An exposed strand edge offers backbone hydrogen bonds to a partner, but here it lies among hydrophobic side chains, acidic loops and scattered arginines. A binder has to pair with that edge while accommodating the charges around it. The target is a nucleotidyltransferase domain-containing protein from Eubacteriales, and the starting design is a 77-residue minibinder. All structures and binding effects here are computed predictions, not experimental findings.

Target sequence: MNLDLLPVSDISTLTLPKRFPEALQEALTKIDAHHKEMGLVYVCLFGSAARGEAEFGSDLDLLLLTNSESEKEVRLKVLEYEIGDDTSYVPVQVTVRRLCRFLDPESDVCGFNASIAPDLIVLRRYDDDSL

Starting binder: RRLRRPVARFRFRDEDGNVGRVEVYVRRNYFVVAVYNPERGTLRLYPVRAPRSETNPRTIRRIVERVLRRRLGAVLV

Modelled complex:
Amino acid sequence: MNLDLLPVSDISTLTLPKRFPEALQEALTKIDAHHKEMGLVYVCLFGSAARGEAEFGSDLDLLLLTNSESEKEVRLKVLEYEIGDDTSYVPVQVTVRRLCRFLDPESDVCGFNASIAPDLIVLRRYDDDSL
Amino acid sequence: RRLRRPVARFRFRDEDGNVGRVEVYVRRNYFVVAVYNPERGTLRLYPVRAPRSETNPRTIRRIVERVLRRRLGAVLV
């Protein structure tokens, strides 16, 4: 998987149910404001929303790829920064992975990365080359 | 440090027998039922409309039970 070859998609190009574009934008606004603190490099959409198959009751499935050494600490920041909390009552699933482990096929023990890779849509690519 | 403490914590068992954790946070106009799936390391956030005056433990437990049952087919342990 070479995430740099994927275009960064705008929300307006996605096929989403009512309220999902607003919910996604609300989450992305908070992610943008805090991406450096979370060490984020990519934010991707996956699951039914990425496939254009989301219905009411579906989750917004976000993948946050980080250079942070601790996925747990990034998940705590998601809660601290209220990312996905008030998203027009659209449930948000936040999955955090270290970028280096996401790109390493040997780290994908349960096959999760492989299962979502065909559907990934890159929503953000942060140019964070410095520590 | 800046994260407000959850008002309730629970453990649940899903249909596969896996044990996960739930924490409930109070926001301005709603509760956030934060469900951790340890098998996948994922966090699911379920906003639930409720007045802040309904923060008693019995009401919070019922909300959590409904979310777990409806969304995950899971039960509290």
């Amino acid at each position: 998987m070479n995430l740099d070859l994927l275009p960064v998609s705008d929300i307006s190009t996605l096929t989403l149910p009512k309220r999902f574009p607003e919910a996604l934008q609300e989450a992305l606004t908070k992610i943008d404001a805090h991406h450096k603190e979370m060490g984020l490099v990519y934010v991707c959409l996956f699951g039914s929303a990425a496939r254009g198959e989301a219905e009411f009751g579906s989750d917004l499935d976000l993948l946050l790829l980080t250079n942070s050494e601790s996925e747990k600490e990034v998940r705590l920041k998601v809660l601290e920064y209220e990312i996905g909390d008030d998203t027009s009552y659209v449930p948000v699933q936040v999955t955090v992975r270290r970028l280096c482990r996401f790109l390493d096929p040997e780290s994908d023990v349960c096959g999760f990365n492989a299962s979502i890779a065909p559907d990934l849509i890159v929503l953000r690519r942060y140019d964070d080359d410095s520590l | 440090r800046r994260l407000r403490r959850p008002v309730a914590r629970f453990r649940f068992r899903d249909e596969d027998g896996n044990v996960g954790r739930v924490e409930v946070y109070v926001r301005r106009n709603y509760f956030v039922v934060a469900v951790y799936n340890p098998e996948r390391g994922t966090l699911r956030l379920y906003p639930v409309r409720a007045p802040r005056s309904e923060t008693n433990p019995r009401t919070i437990r019922r909300i959590v039970e409904r979310v777990l049952r409806r969304r995950l087919g899971a039960v509290l342990v």

Binder strand 4 pairs with the target strand, L43 with target V94 and L45 with target V92. Each candidate is built on the baseline, the best design so far, and all substitutions are in the binder.

## Candidate 1

Y30W, R44Y and V48L enter together. Y30, on strand 3, rests against target D85 and D86 and hydrogen-bonds to the D86 backbone. On strand 4, R44 forms a salt bridge with target D59 and a hydrogen bond with Q93, while V48 has no stable partner.

Compared with the baseline, this binder shows a predicted loss of affinity. It cannot be placed reliably on the target, and no single substitution can be blamed.

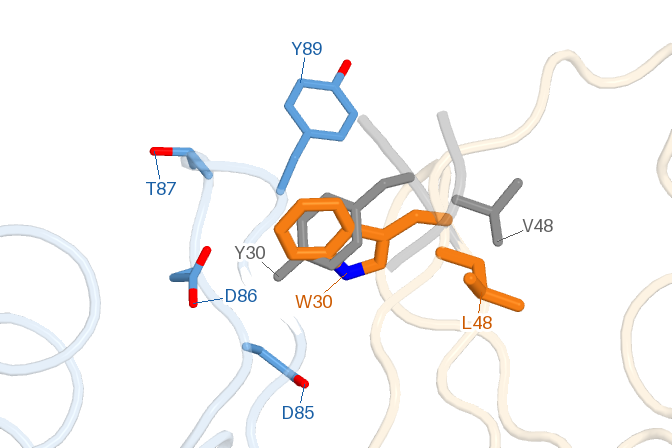
Y30W and V48L near target D85, D86, T87 and Y89, with old side chains gray, new ones orange and target residues blue. Dashes in these pictures mark polar contacts in a single prediction; a bond that most other predictions lack is treated as absent in the text.

## Candidate 2

L45I alters a strand 4 residue that lies against target G84 and pairs with the V92 backbone. Introducing it increases predicted affinity, and I45 joins the baseline.

Isoleucine keeps both contacts. Elsewhere, binder L43 gains target V78 and binder Y30 shifts its packing from target D86 to Y89, while contacts with target T95 and the L79 backbone lapse. Beta-branched residues favor strands, so isoleucine may steady the paired edge.

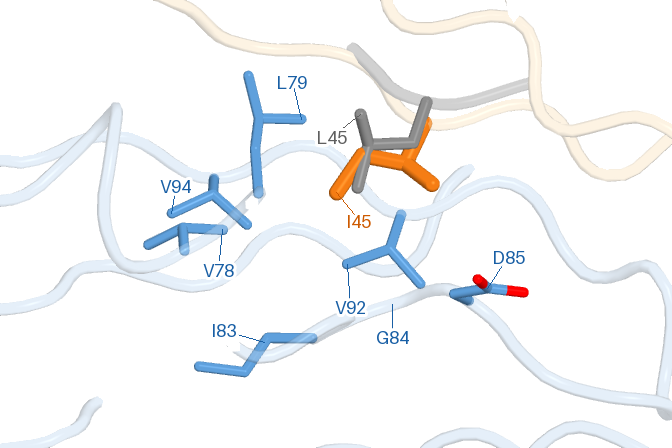
L45I among target V78, L79, G84 and V92.

## Candidate 3

R27N replaces a loop arginine that forms salt bridges with target E82 and D85. Against the baseline, the variant loses on predicted affinity.

Asparagine manages only a hydrogen bond to D85. Binder R4 picks up a salt bridge there, but this apparently does not make up for removing a positive charge from beside the acidic loop.

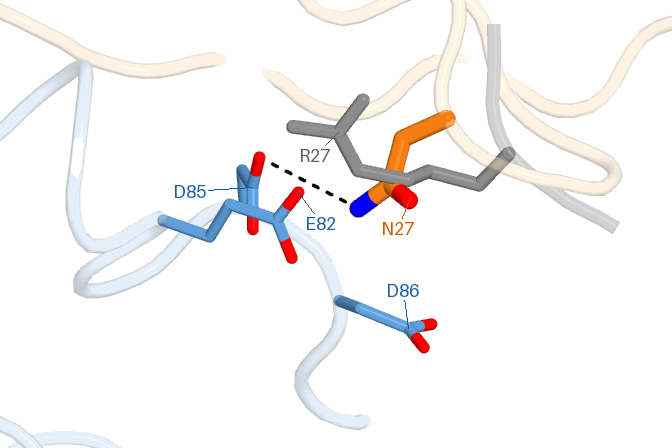
R27N beside target E82, D85 and D86.

## Candidate 4

This candidate combines R4L, R44Y and V48G. Loop residue R4 has no lasting contact, R44 engages target D59 and Q93, and V48 grazes target Y89. The mutant is expected to bind far less avidly than the baseline.

No dependable pose emerges. Since candidate 1 also carries R44Y, the deeper loss may reflect the accompanying substitutions, perhaps glycine loosening strand 4.

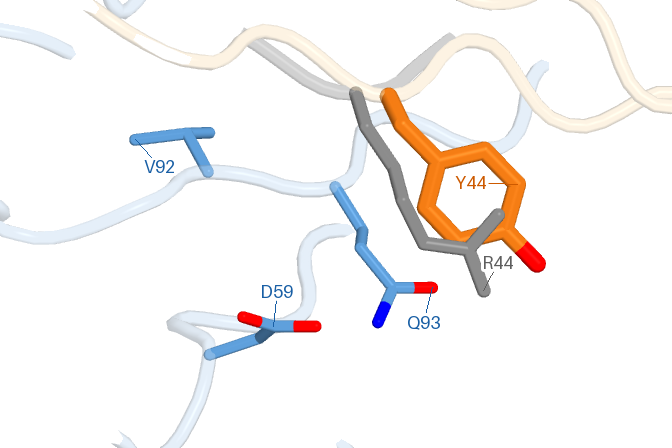
R44Y near target D59, V92 and Q93.

## Candidate 5

R71K changes a helix 1 arginine that hydrogen-bonds to the target G57 backbone, forms a salt bridge with D59 and leans on P91. In the model, the binder bearing it sticks to the target worse than the baseline.

Lysine retains only the G57 bond. Charge alone seems insufficient, probably because arginine's longer, forked side chain can reach G57 and D59 at once.

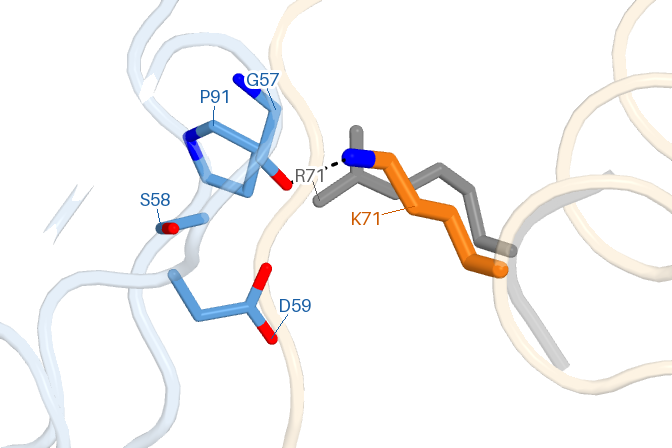
R71K near target G57, S58, D59 and P91.

## Candidate 6

R27N returns, with I45L and P47I on strand 4. R27 bridges target E82 and D85, I45 meets target G84 and V92, and P47 sits against target Y89. The variant is annotated as strongly affinity-lowering in the prediction.

Its binding geometry is uncertain. R27N is unfavorable alone and I45L undoes an earlier gain, so the effect of P47I cannot be separated out.

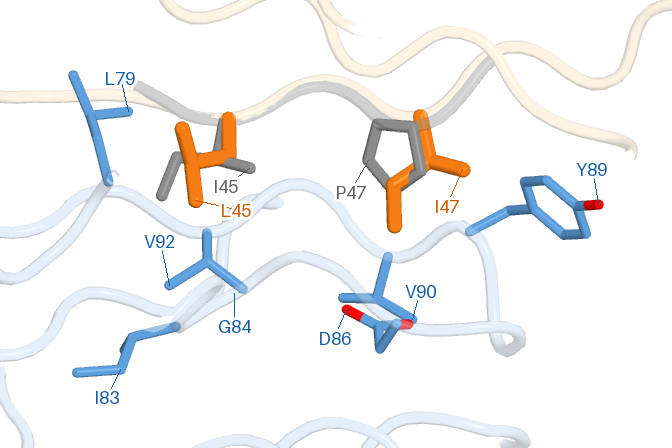
I45L and P47I, with the variant overlaid on the earlier design's pose, near target G84, Y89 and V92.

## Candidate 7

Y46R replaces the strand 4 ring that covers target P91. Compared with the baseline, the binder carrying it shows a large loss of predicted affinity.

There is no trustworthy pose from which to read new contacts. Aromatic rings stack well on proline, and a flexible, charged arginine is probably a poor replacement for that surface, even with target D59 nearby.

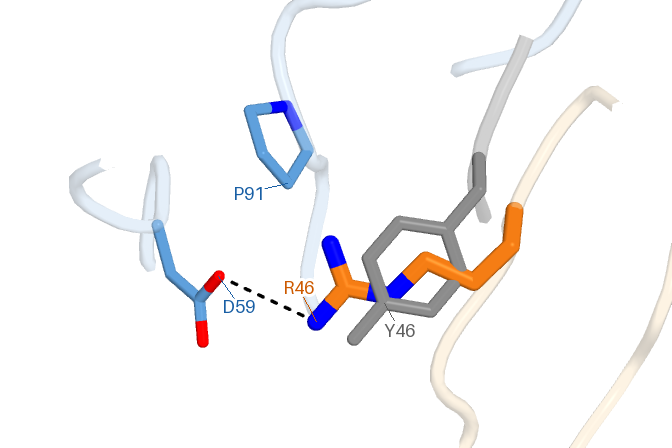
Y46R near target D59 and P91.

## Candidate 8

The substitutions are Y36F, R44K and R49N. Y36, on strand 3, lies along target R75 and hydrogen-bonds to it. On strand 4, R44 engages target D59 and Q93, and R49 touches target Y89. Introducing all three decreases predicted affinity.

F36 lets go of R75, K44 keeps Q93 but loses D59, and N49 still meets Y89. Either lost polar interaction could contribute, but neither is tested alone.

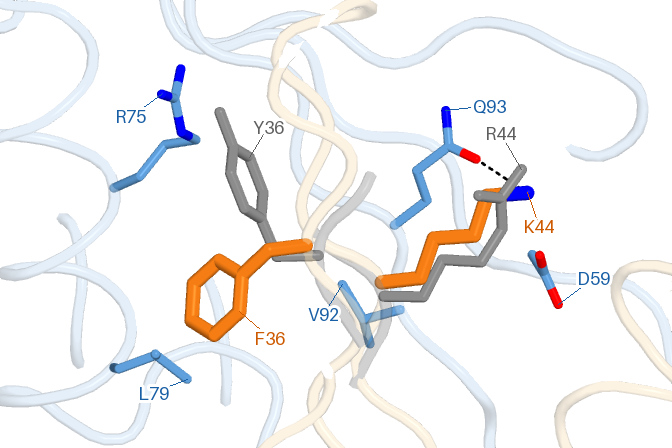
R44K and Y36F near target D59, R75 and Q93.

## Candidate 9

E23D shortens a strand 2 side chain that only brushes target L79. Against the baseline, the variant loses on computed affinity.

Aspartate keeps the charge and makes no persistent contact. So small a change at the interface does not explain the result.

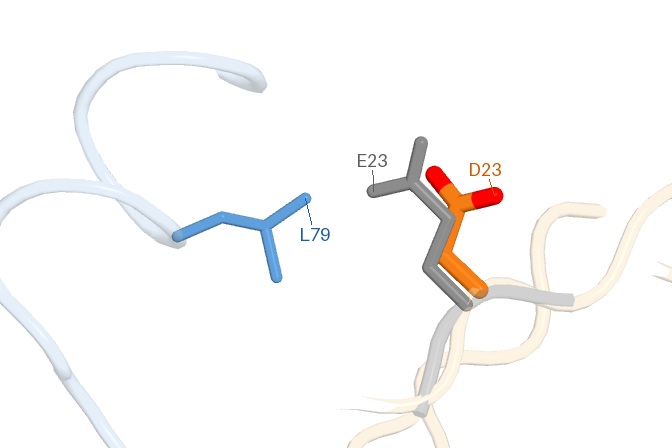
E23D near target L79.

## Candidate 10

Y36D replaces the strand 3 tyrosine that touches and hydrogen-bonds to target R75. The mutant is predicted to bind far more avidly than the baseline, and D36 is carried forward with I45.

Aspartate forms a salt bridge with R75. Binder G41 now pairs with the target V96 backbone, binder T42 regains target T95 and binder L43 reaches R75, although binder Y30 stops packing against target D85. The charge pair plausibly anchors this end of the interface and lets the strand pairing extend.

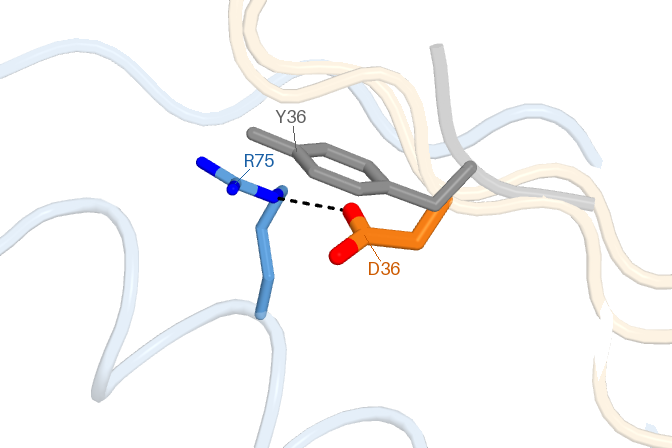
Y36D beside target R75.

## Candidate 11

R2H changes a loop residue near the N-terminus with no regular target partner. The binder bearing it is predicted to stick as well as the baseline, which stays unchanged.

Histidine finds no partner either, consistent with a position outside the interface.

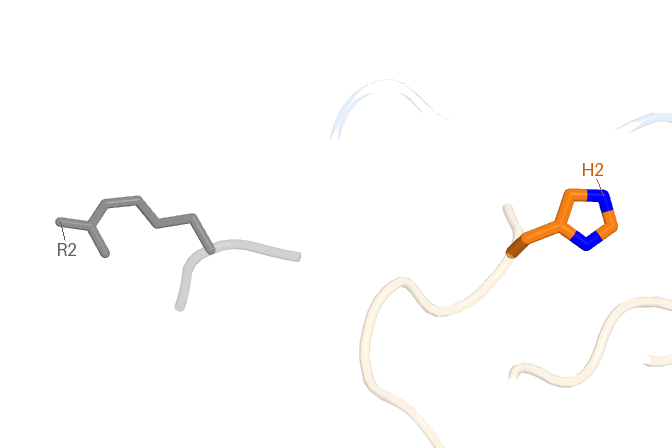
R2H, with the old binder overlaid on the new pose and no target residue close enough to draw.

## Candidate 12

V75R puts a charge on a binder loop near the C-terminus, where valine has no sustained target contact. The variant is annotated as affinity-lowering by the model.

The new arginine also stays unengaged, so the contacts offer no explanation. An effect on the binder's own fold is possible.

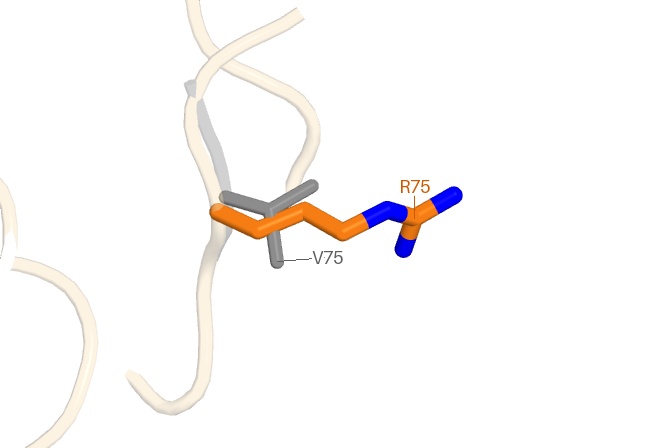
Binder V75R, with no target residue near enough to draw.

## Candidate 13

Y46F removes the hydroxyl from the ring resting on target P91. Compared with the baseline, this binder shows no appreciable change in predicted affinity, and Y46 stays.

Phenylalanine still covers P91. Read alongside Y46R, this suggests that the ring matters and the hydroxyl is dispensable.

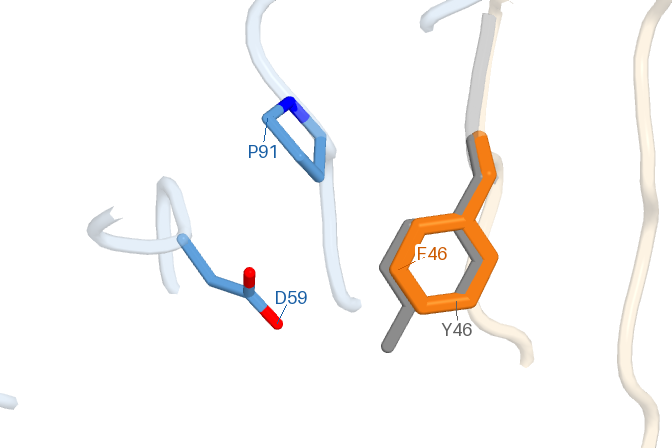
Y46F near target D59 and P91.

## Candidate 14

L3S, G41Q and R49P come together. Loop residue L3 touches target E80, G41 on strand 4 pairs with target V96, and R49 meets target Y89. Introducing them leaves predicted affinity essentially unchanged, and none is kept.

S3 loses E80, while P49 still contacts Y89. Q41 preserves the backbone pairing, rests against target E71 and hydrogen-bonds to target R75. These changes may each be minor, or they may cancel.

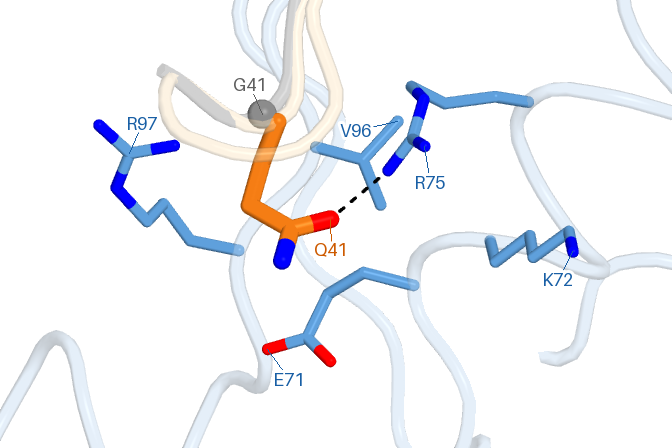
G41Q near target E71, R75 and V96.

## Candidate 15

This candidate joins L3M to A34N and D36N on strand 3. L3 contacts target E80, A34 skims target L79, and D36 holds the salt bridge to target R75. The binder is predicted to stick far worse than the baseline.

Its placement is unresolved. Neutralizing D36 is a natural suspect, but a larger, polar residue beside hydrophobic L79 could also be costly.

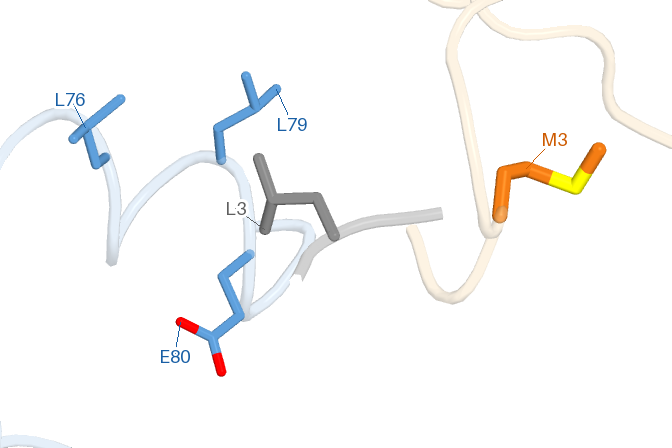
L3M, with the variant overlaid on the earlier design's pose, near target L76, L79 and E80.

## Candidate 16

L3S now appears alone, removing the leucine that lies against target E80. The mutant is expected to bind about as well as the baseline, which retains L3.

Serine makes no consistent contact, and the binder also loses the R4 salt bridge to target E82 and the R44 hydrogen bond to target Q93. These interactions appear to contribute little in this setting.

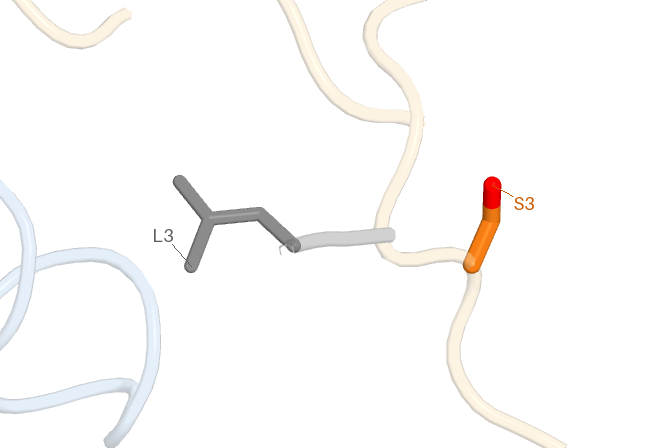
L3S, with the old binder overlaid on the new pose and no target residue within drawing range.

## Candidate 17

R71F puts an aromatic ring in place of the helix arginine that links target G57 and D59. In the model, this binder sticks to the target much worse than the baseline.

Phenylalanine merely grazes G57, and its side chain can form neither the hydrogen bond nor the salt bridge. That may be why the penalty is larger than for lysine, which keeps the hydrogen bond.

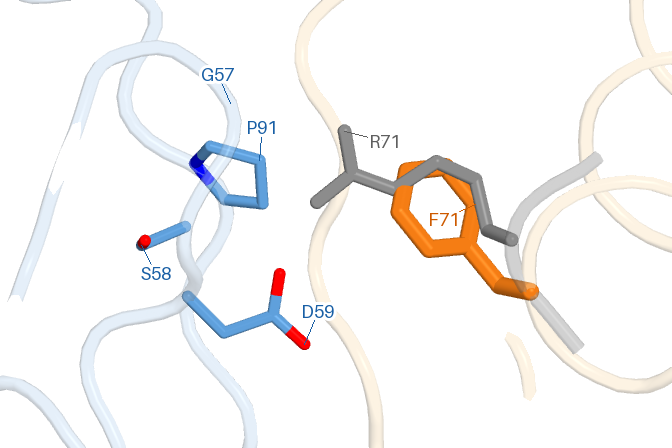
R71F near target G57, S58, D59 and P91.

## Candidate 18

The substitutions are R27Y, G41E and R49Y. R27 bridges target E82 and D85, G41 pairs with target V96, and R49 lies against target Y89. The prediction marks the variant as strongly affinity-lowering.

No convincing pose is found. Losing the charge at position 27 fits the R27N result, and glutamate at 41 might be repelled by target E71, but the causes remain entangled.

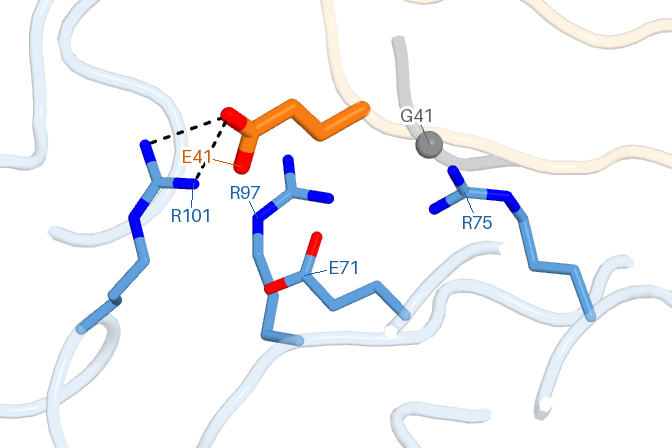
G41E near target E71, R75, R97 and R101.

## Candidate 19

E23R, G41S and R44S enter together. E23 brushes target L79, G41 pairs with target V96, and R44 engages target D59 and Q93. Compared with the baseline, this binder shows a gain in predicted affinity, and all three are kept.

S41 retains the pairing and adds hydrogen bonds to target E71, R75 and the V96 backbone. R23 only skims target L76 and L79. S44 keeps a hydrogen bond to Q93 but gives up D59, and neither it nor binder T42 now packs against Q93. The S41 network is a plausible source of the gain, though no variant isolates it.

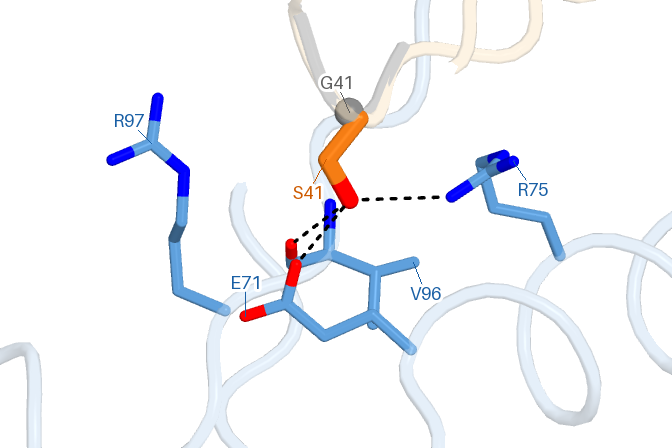
G41S near target E71, R75, V96 and R97.

## Final design

Candidate 19 is the overall best, carrying E23R, Y36D, G41S, R44S and L45I. It is predicted to bind far better than the start, and its interface is modelled with confidence.

Final binder: RRLRRPVARFRFRDEDGNVGRVRVYVRRNYFVVAVDNPERSTLSIYPVRAPRSETNPRTIRRIVERVLRRRLGAVLV

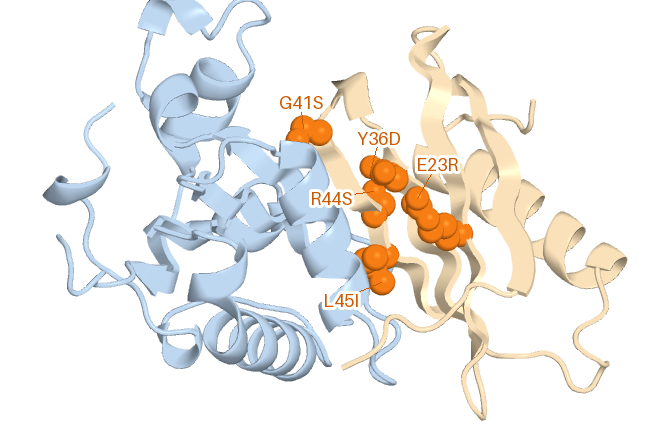
The final complex, with the target pale blue, the binder pale orange and side chains that differ from the start as orange spheres.

## What the target wants

The predictions favor a binder strand whose positions 41, 43 and 45 pair with target V96, V94 and V92, with isoleucine preferred over leucine at 45. Nonpolar contacts flank this pairing: binder L43 meets target V78 and L79, an aromatic ring at 46 covers target P91, and binder P47 meets target Y89.

Around the strand, they favor matched charges: aspartate at 36 for target R75, arginine at 27 for target E82 and D85, and arginine at 71 for target G57 and D59. Serines at 41 and 44 are supported only in combination with arginine at 23, while binder positions 2 and 3 show some freedom.

The predictions argue against neutralizing R27, exchanging R71 even for lysine, and replacing the ring at 46 with arginine. Binder E23D and V75R are also best avoided, since both lower predicted affinity despite having little or no contact with the target.